# Nanobody design against the ribonuclease P protein component

The target was the ribonuclease P protein component from Alphaproteobacteria.

Target sequence: MASTCGRLKKRPEFLRVANHGSRSVMRGLVLQSAQRHGEDDDEPRIGFTVSKKVGNAVRRNRARRRLKAIADMLAPELAKAGCDYVIVGRYSAADRPFEKLVSDMRRAFLDPNPQRGRR

Starting nanobody sequence: QVQLQESGGGTVQPGGSLKLSCSAAPEKPKQTKHAGWFRQAPGQEREFVAGILLDWHGRYYADSVKGRFTISRDNAMNAVYLQMNSVKAEDTAVYYCAAMIMEIKRIRETTKYYWGQGTQVTVSS

In silico complex, binder last:
């Protein structure tokens, strides 16, 4: 048996999630989440960006690789069908202990909109 | 066509140990980037347990099993293992191994997951 998780790559895809999605902010990353509507494909999709504050290209590539590996690991449990996600690496994403970065991502996926309004 | 097969499940008392094995036949997919263990208890969704990066040699664990479970591999046998120590009642579940391959579609990278059929672990006093 097999399942899949796609990658967001195009700027309009990232902008839609940023503009219409929810945000969950963790020490090592920000998770943006948005449900797709009217599409036949319900494959969850995840895109990655890394803040310029992480550092030079080498450090940003390291952060991206770490976040991608963790997302591949967690997506089967936590990524919802029909949803797009953007993971934004924060300044600590290249250096934060790997298990803590895993915990950040897991918590973000479990509570993707922690700032919901009251009522 | 790759087939994953788990073994080593069974009944164990709280505090006890089990070792699960996962093998690929005829061999692991050539572009496997990660392998891991997941579990599913009755009435619950599938949960990540432990993962190993095959090209990077990193290991990761869910908080609920950290310090008690260890993931490992044997390149000679093309196998991945989960050592379960100090087991608790909440560890009762069907355990699945998975292999994770990146496919490159024309316009999109995709992670494809190959799953085993599962092995039951039951923790009972």
């Amino acid at each position: 048996m097999a399942s899949t998780c796609g990658r967001l790559k195009k700027r309009p895809e990232f902008l839609r999630v940023a503009n219409h999605g929810s945000r969950s902010v963790m020490r090592g990353l920000v998770l943006q989440s948005a449900q797709r509507h009217g599409e036949d494909d319900d494959e969850p999709r995840i895109g990655f960006t890394v803040s310029k504050k992480v550092g030079n290209a080498v450090r940003r590539n390291r952060a991206r690789r770490r976040l991608k590996a963790i997302a591949d690991m967690l997506a089967p449990e936590l990524a919802k069908a029909g949803c797009d996600y953007v993971i934004v690496g924060r300044y600590s994403a290249a250096d934060r202990p790997f298990e803590k970065l895993v915990s950040d991502m897991r918590r973000a996926f479990l509570d993707p909109n922690p700032q919901r309004g009251r009522r | 066509q790759v087939q994953l097969q788990e073994s080593g499940g069974g009944t164990v008392q709280p505090g006890g140990s089990l070792k699960l094995s996962c093998s690929a036949a005829p061999e692991k997919p050539k572009q496997t980037k990660h392998a891991g263990w997941f579990r599913q208890a009755p009435g619950q969704e599938r949960e990540f347990v432990a993962g190993i990066l095959l090209d990077w040699h990193g290991r990761y664990y869910a908080d609920s099993v950290k310090g008690r479970f260890t993931i490992s591999r044997d390149n000679a046998m093309n196998a991945v293992y989960l050592q379960m120590n100090s087991v608790k009642a909440e560890d009762t579940a069907v355990y699945y191994c998975a292999a994770m391959i990146m496919e490159i579609k024309r316009i999109r990278e995709t992670t494809k997951y190959y799953w085993g059929q599962g092995t039951q672990v039951t923790v009972s006093s």

All structures and effects on binding were predicted computationally rather than measured.

1. The first design, Tyr60Trp/Tyr113Glu, was predicted to bind far more weakly than the starting nanobody, which remained the template (the best design so far). Binder Tyr60 had rested against target Ala69, Met73, Phe98 and Val102. Binder Tyr113 had paired backbones with target Ser3, touched Thr4, Asp72 and Pro76, and hydrogen-bonded to the Asp72 backbone. The variant had no reliable pose. A glutamate beside target Asp72 may have been repelled, but neither mutation was tested alone.

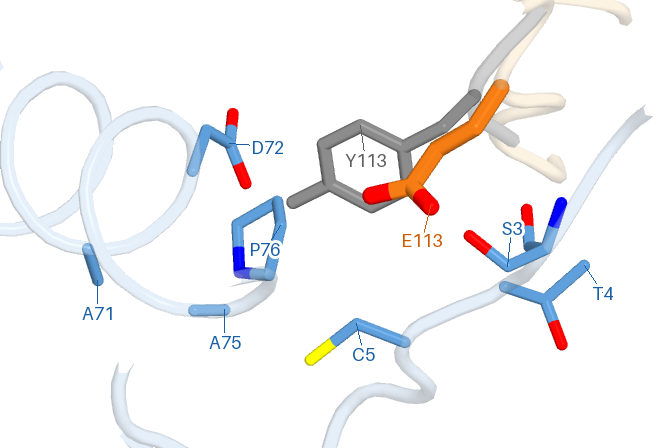
Tyr113Glu laid onto the template's pose near target Ser3, Asp72 and Pro76, with the old side chain gray, the new one orange and target residues blue. Here and below, any dashes link polar atoms that lie close in one sampled model; some don't hold up in repeat predictions, and the text doesn't count them.

2. Tyr60Trp/Thr110Val/Tyr113Asp was a large predicted regression from the template and was dropped. Binder Thr110 had lain against target Thr4 and Gly6, and the variant could not be placed with confidence. Like design 1, it combined a bulkier ring at binder position 60 with an acid at 113, so either remained suspect, as did the valine.

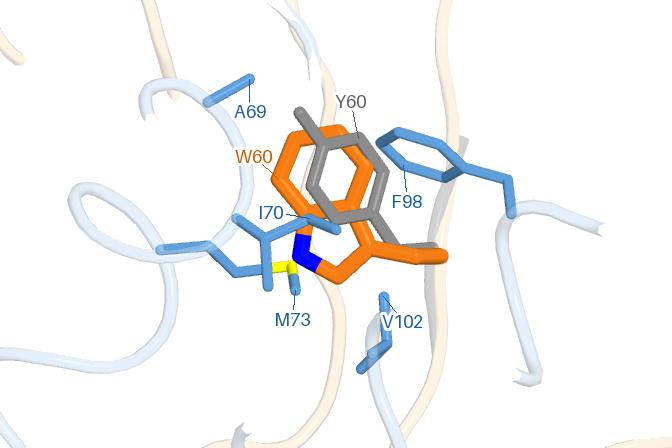
Tyr60Trp laid onto the template's pose beside target Ala69, Met73, Phe98 and Val102.

3. For Met100Val/Thr111Tyr, predicted binding deteriorated sharply, and the template stayed. Binder Met100 had only grazed target Asp72, whereas binder Thr111 had hydrogen-bonded to Asp72 and paired backbones with target Cys5. No dependable pose emerged. The much larger tyrosine may have lacked room among this template's side chains.

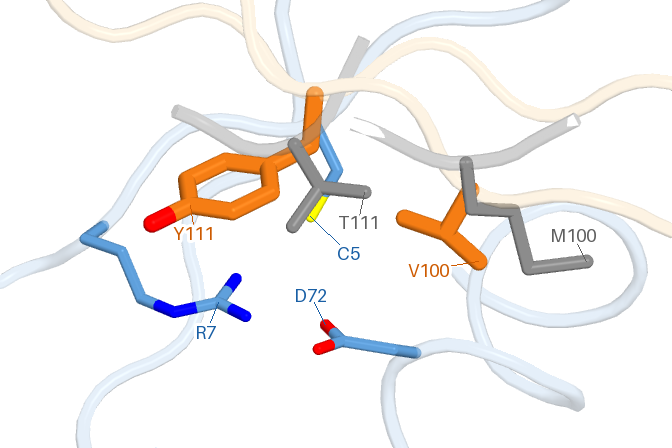
Thr111Tyr and Met100Val with target Cys5, Arg7 and Asp72.

4. Binding-wise, Pro29Tyr/Lys112Ser was predicted to be impaired and was not kept. Binder position 29 made no steady target contact before or after. Binder Lys112 had leaned on target Thr4, while the serine only brushed Ser3 and Thr4. Elsewhere, binder Leu53 lost target Ala69 and several framework contacts changed, but the contacts did not identify the responsible mutation.

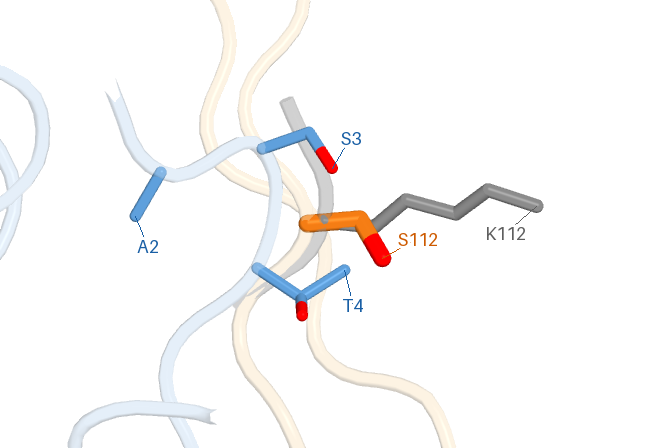
Lys112Ser beside target Ala2, Ser3 and Thr4.

5. With Ile107Pro/Tyr113Trp/Tyr114Phe, the binder was expected to bind worse, so the template stood. Binder Trp113 kept the hydrogen bonds to the backbones of target Ser3 and Asp72 and reached Met73, but no longer packed against Ser3 or Thr4. Binder positions 107 and 114 were marginal throughout. Binder Glu109 lost its salt bridge to target Arg7, and binder Thr111 its hydrogen bond to target Asp72, suggesting that the proline or the larger ring disturbed the CDR3 loop.

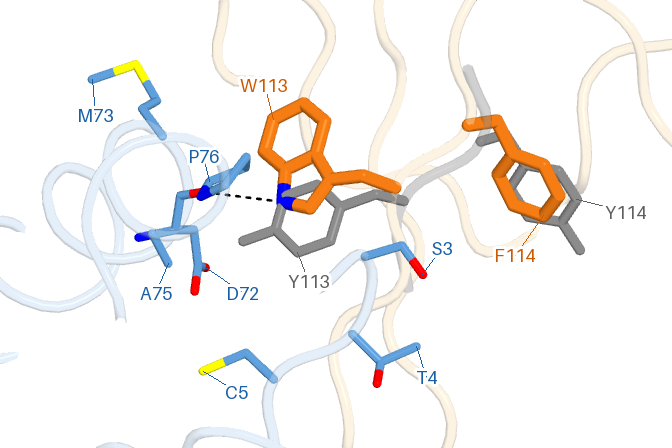
Tyr113Trp and Tyr114Phe with target Ser3, Asp72, Met73 and Pro76.

6. The prediction for Ala35Val/Met100Val/Tyr113Leu was enhanced binding, and it became the template. Binder Leu113 kept the backbone pairing with target Ser3, gave up Asp72, and packed against Met73 and Pro76. Binder Val100 settled against target Asp72 and Met73, while binder position 35 stayed out of steady contact. The pose shifted, bringing binder Phe38, Phe48 and Trp56 onto target Met73, Phe98 and Arg65, respectively. Compact nonpolar side chains plausibly enclosed the hydrophobic target Met73 better, though no single mutation could be credited.

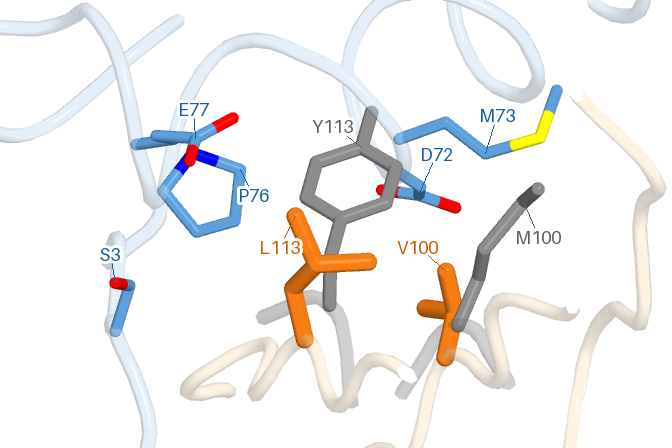
Tyr113Leu and Met100Val near target Ser3, Asp72, Met73 and Pro76, with the old binder laid onto the new pose.

7. Leu53Ala/Tyr60Arg/Val100Tyr marked a steep regression in modelled binding and was discarded. In the template, binder Leu53 touched target Ala69, binder Tyr60 touched target Arg66 and Phe98, and binder Val100 touched target Asp72 and Met73. Without a trustworthy new pose, lost packing at 53, repulsion between the new arginine and target Arg66, and crowding at 100 were all possible causes.

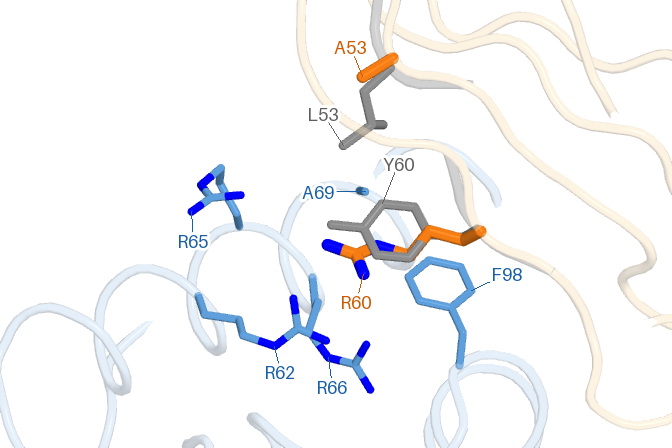
Tyr60Arg and Leu53Ala laid onto the template's pose near target Arg65, Arg66, Ala69 and Phe98.

8. For Arg108Phe alone, computed binding deteriorated greatly, and the arginine was retained. Binder Arg108 had formed a salt bridge with target Asp41, whereas phenylalanine found no steady partner. Binder Glu109 and Thr110 also lost hydrogen bonds to target Arg7 and Glu43, respectively. A positive side chain here probably helped anchor the loop.

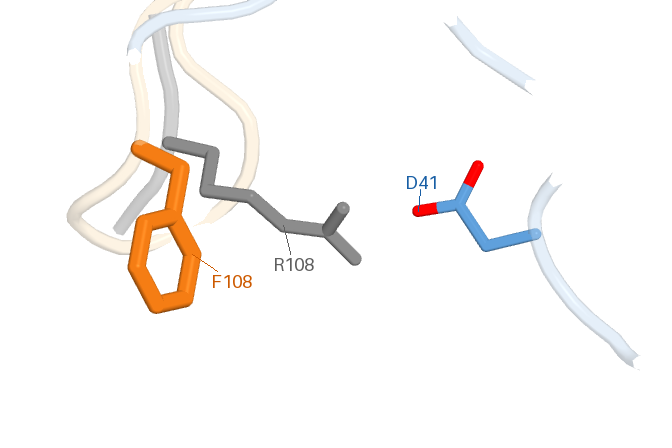
Arg108Phe with target Asp41.

9. In predicted binding, Thr111Tyr was an improvement, and it was carried forward. Binder Tyr111 preserved the backbone pairing with target Cys5 and the contact with Asp72. It added packing against target Arg7, although binder Glu109 lost its backbone bond to that residue. Aromatic rings generally sit well against arginine. The much poorer design 3 differed from this one only in having Ala35 and Tyr113, so the tyrosine's benefit apparently depended on its surroundings in the binder.

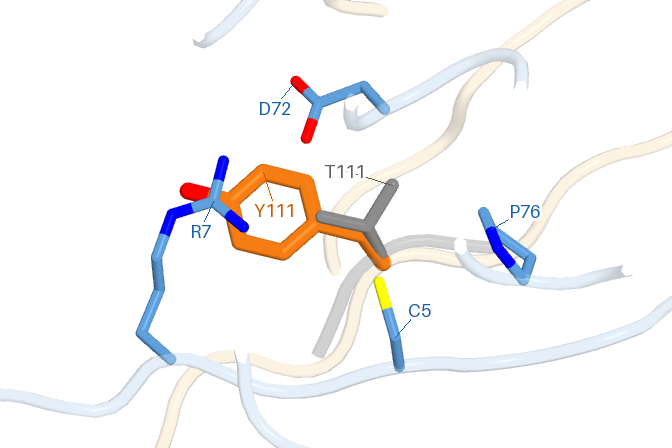
Thr111Tyr among target Cys5, Arg7, Asp72 and Pro76.

10. With Gly36Arg/Thr110Asn, the binder was expected to bind far worse, and the template was unchanged. Binder Gly36 had just reached target Met73, and binder Thr110 had rested on target Thr4 and Glu43. The new pose was uncertain. A long, charged side chain may not have fitted beside target Met73, although the asparagine could also have contributed.

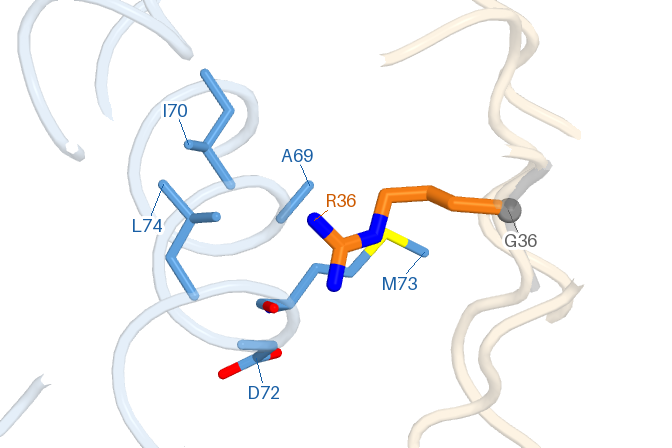
Gly36Arg laid onto the template's pose near target Ala69, Asp72 and Met73.

11. The prediction for Tyr60Asn/Glu109Asp/Thr110Tyr was greatly reduced binding, and it was set aside. Binder Asn60 kept target Phe98 but lost Arg66. The shorter binder Asp109 lacked the glutamate's salt bridge to target Lys9 and only skimmed Cys5 and Gly6. Binder Tyr110 kept target Thr4 but lost Glu43. These losses may have added up.

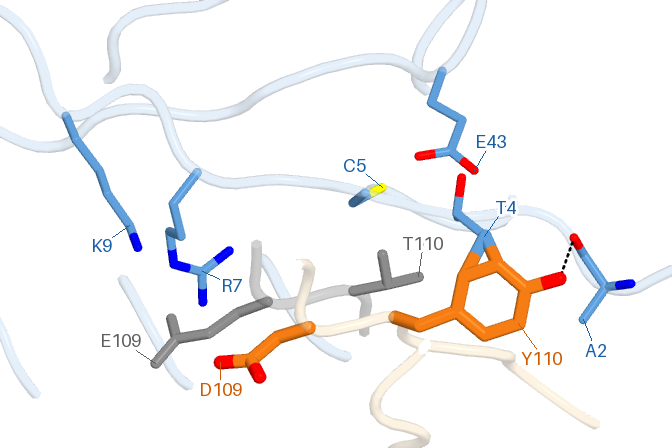
Thr110Tyr and Glu109Asp with target Thr4, Cys5, Lys9 and Glu43.

12. Arg108Gly/Leu113Tyr was a large computed regression from the template and was not adopted. Binder Arg108 had sat near the like charges of target Lys10 and Arg45, and binder Leu113 against target Met73, Pro76 and Glu77. No convincing pose was found. As in design 3, tyrosines occupied both binder positions 111 and 113 and perhaps competed for space near target Asp72. The flexible, uncharged glycine could equally have loosened the loop.

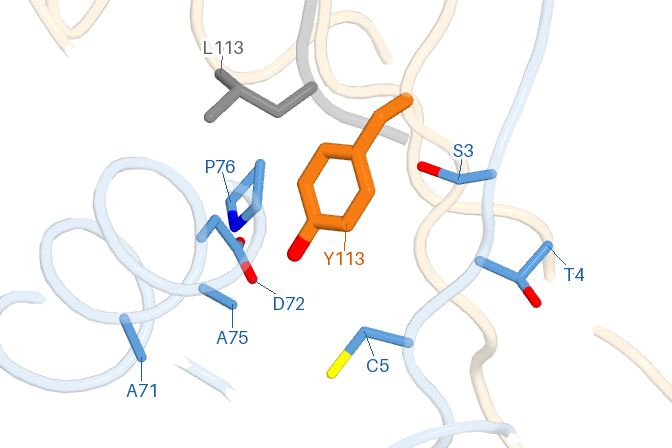
Leu113Tyr near target Ser3, Thr4, Asp72 and Pro76.

13. For Tyr60Phe/Arg108Lys, predicted binding persisted about unchanged, and the template stayed. Binder Phe60 met target Arg66 and Phe98 as the tyrosine had, suggesting that the hydroxyl was dispensable. Binder Lys108 kept the positive charge but lay clear of target Lys10 and Arg45, lightly touching Asp41.

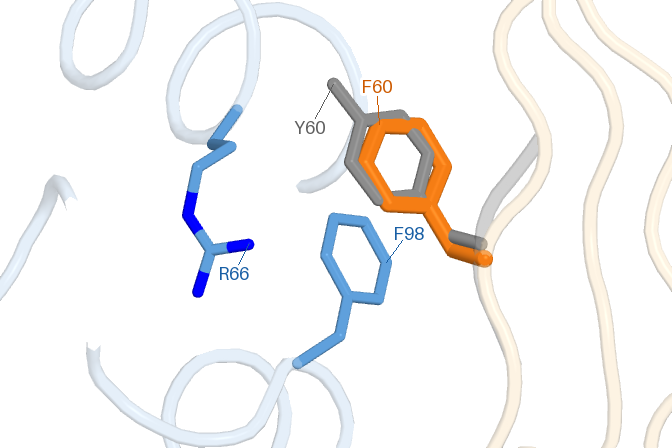
Tyr60Phe with target Arg66 and Phe98.

14. Binding-wise, His34Leu/Lys112Ser was predicted to be improved, and it became the template. Binder His34 had touched target Ala69 and hydrogen-bonded to Asp72. Leucine kept Ala69 and exchanged Asp72 for Met73. Binder Ser112 only brushed target Ala2, Ser3 and Thr4, where lysine had packed against Thr4. Binder Arg108 regained its salt bridge to target Asp41, while binder Leu53 lost target Ala69. Extra hydrophobic cover for target Met73 was a plausible explanation, but neither mutation was isolated.

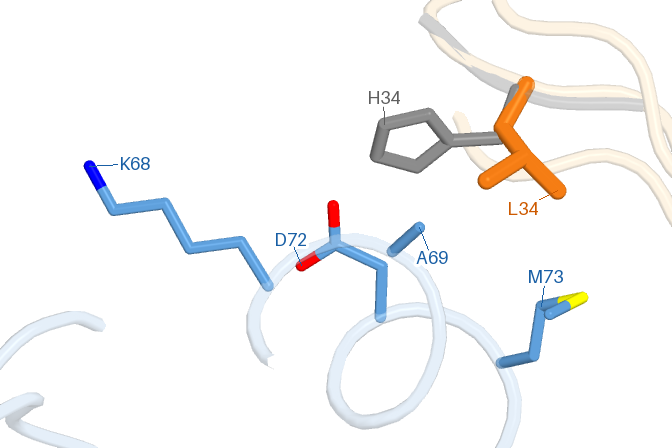
His34Leu among target Lys68, Ala69, Asp72 and Met73.

15. With Thr32Ile/Arg108Lys, the binder was expected to bind about equally well, and neither mutation was kept. Binder position 32 had no lasting target contact in either form, and binder Lys108 reproduced the salt bridge to target Asp41. Binder Tyr60 lost target Arg66 without an evident net cost.

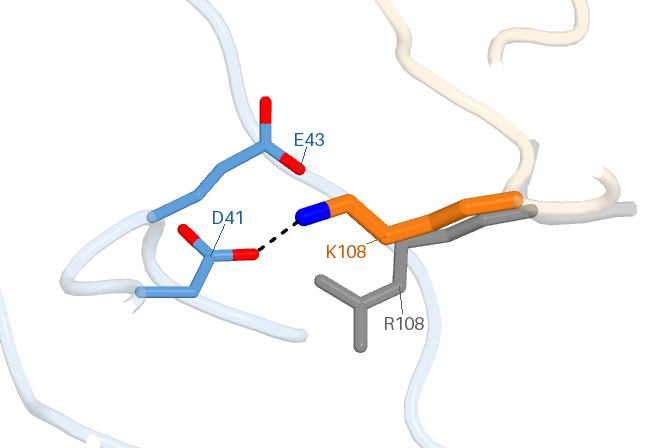
Arg108Lys with target Asp41 and Glu43.

The best design overall was design 14, carrying His34Leu/Ala35Val/Met100Val/Thr111Tyr/Lys112Ser/Tyr113Leu. It was predicted to bind far better than the starting nanobody, with a confidently modelled interface.

Final sequence: QVQLQESGGGTVQPGGSLKLSCSAAPEKPKQTKLVGWFRQAPGQEREFVAGILLDWHGRYYADSVKGRFTISRDNAMNAVYLQMNSVKAEDTAVYYCAAVIMEIKRIRETYSLYWGQGTQVTVSS

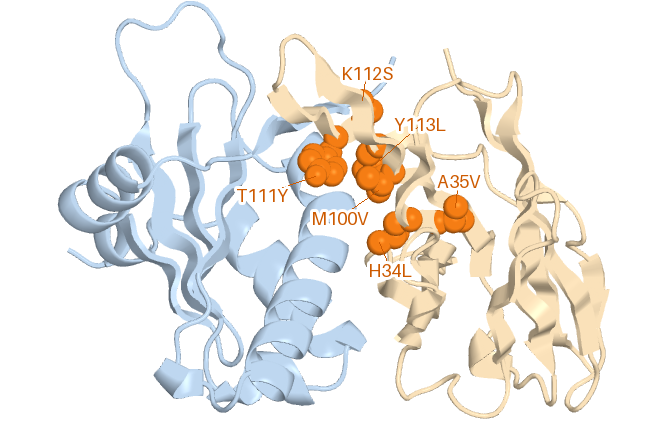
The final complex, with the target pale blue, the binder pale orange and side chains that differ from the start as orange spheres.

The predictions favored a hydrophobic cluster around target Met73, formed by binder Leu34, Val100 and Leu113 with framework Phe38 and Phe48. They also favored CDR3 backbone pairing, from binder positions 111 and 113 to target Cys5 and Ser3. A tyrosine at 111, lying against target Arg7, helped once the template carried Val35 and Leu113. Binder position 60 suited tyrosine or phenylalanine against target Phe98. The better designs kept arginine or lysine at 108 near target Asp41, glutamate at 109 near target Lys9, and threonine at 110 against target Thr4.

The predictions disfavored phenylalanine at binder position 108. Other warnings came only from combined mutations and were less certain: acids at 113, tyrosines at both 111 and 113, glycine at 108, arginine at 36, tyrosine at 100, and tryptophan, arginine or asparagine at 60.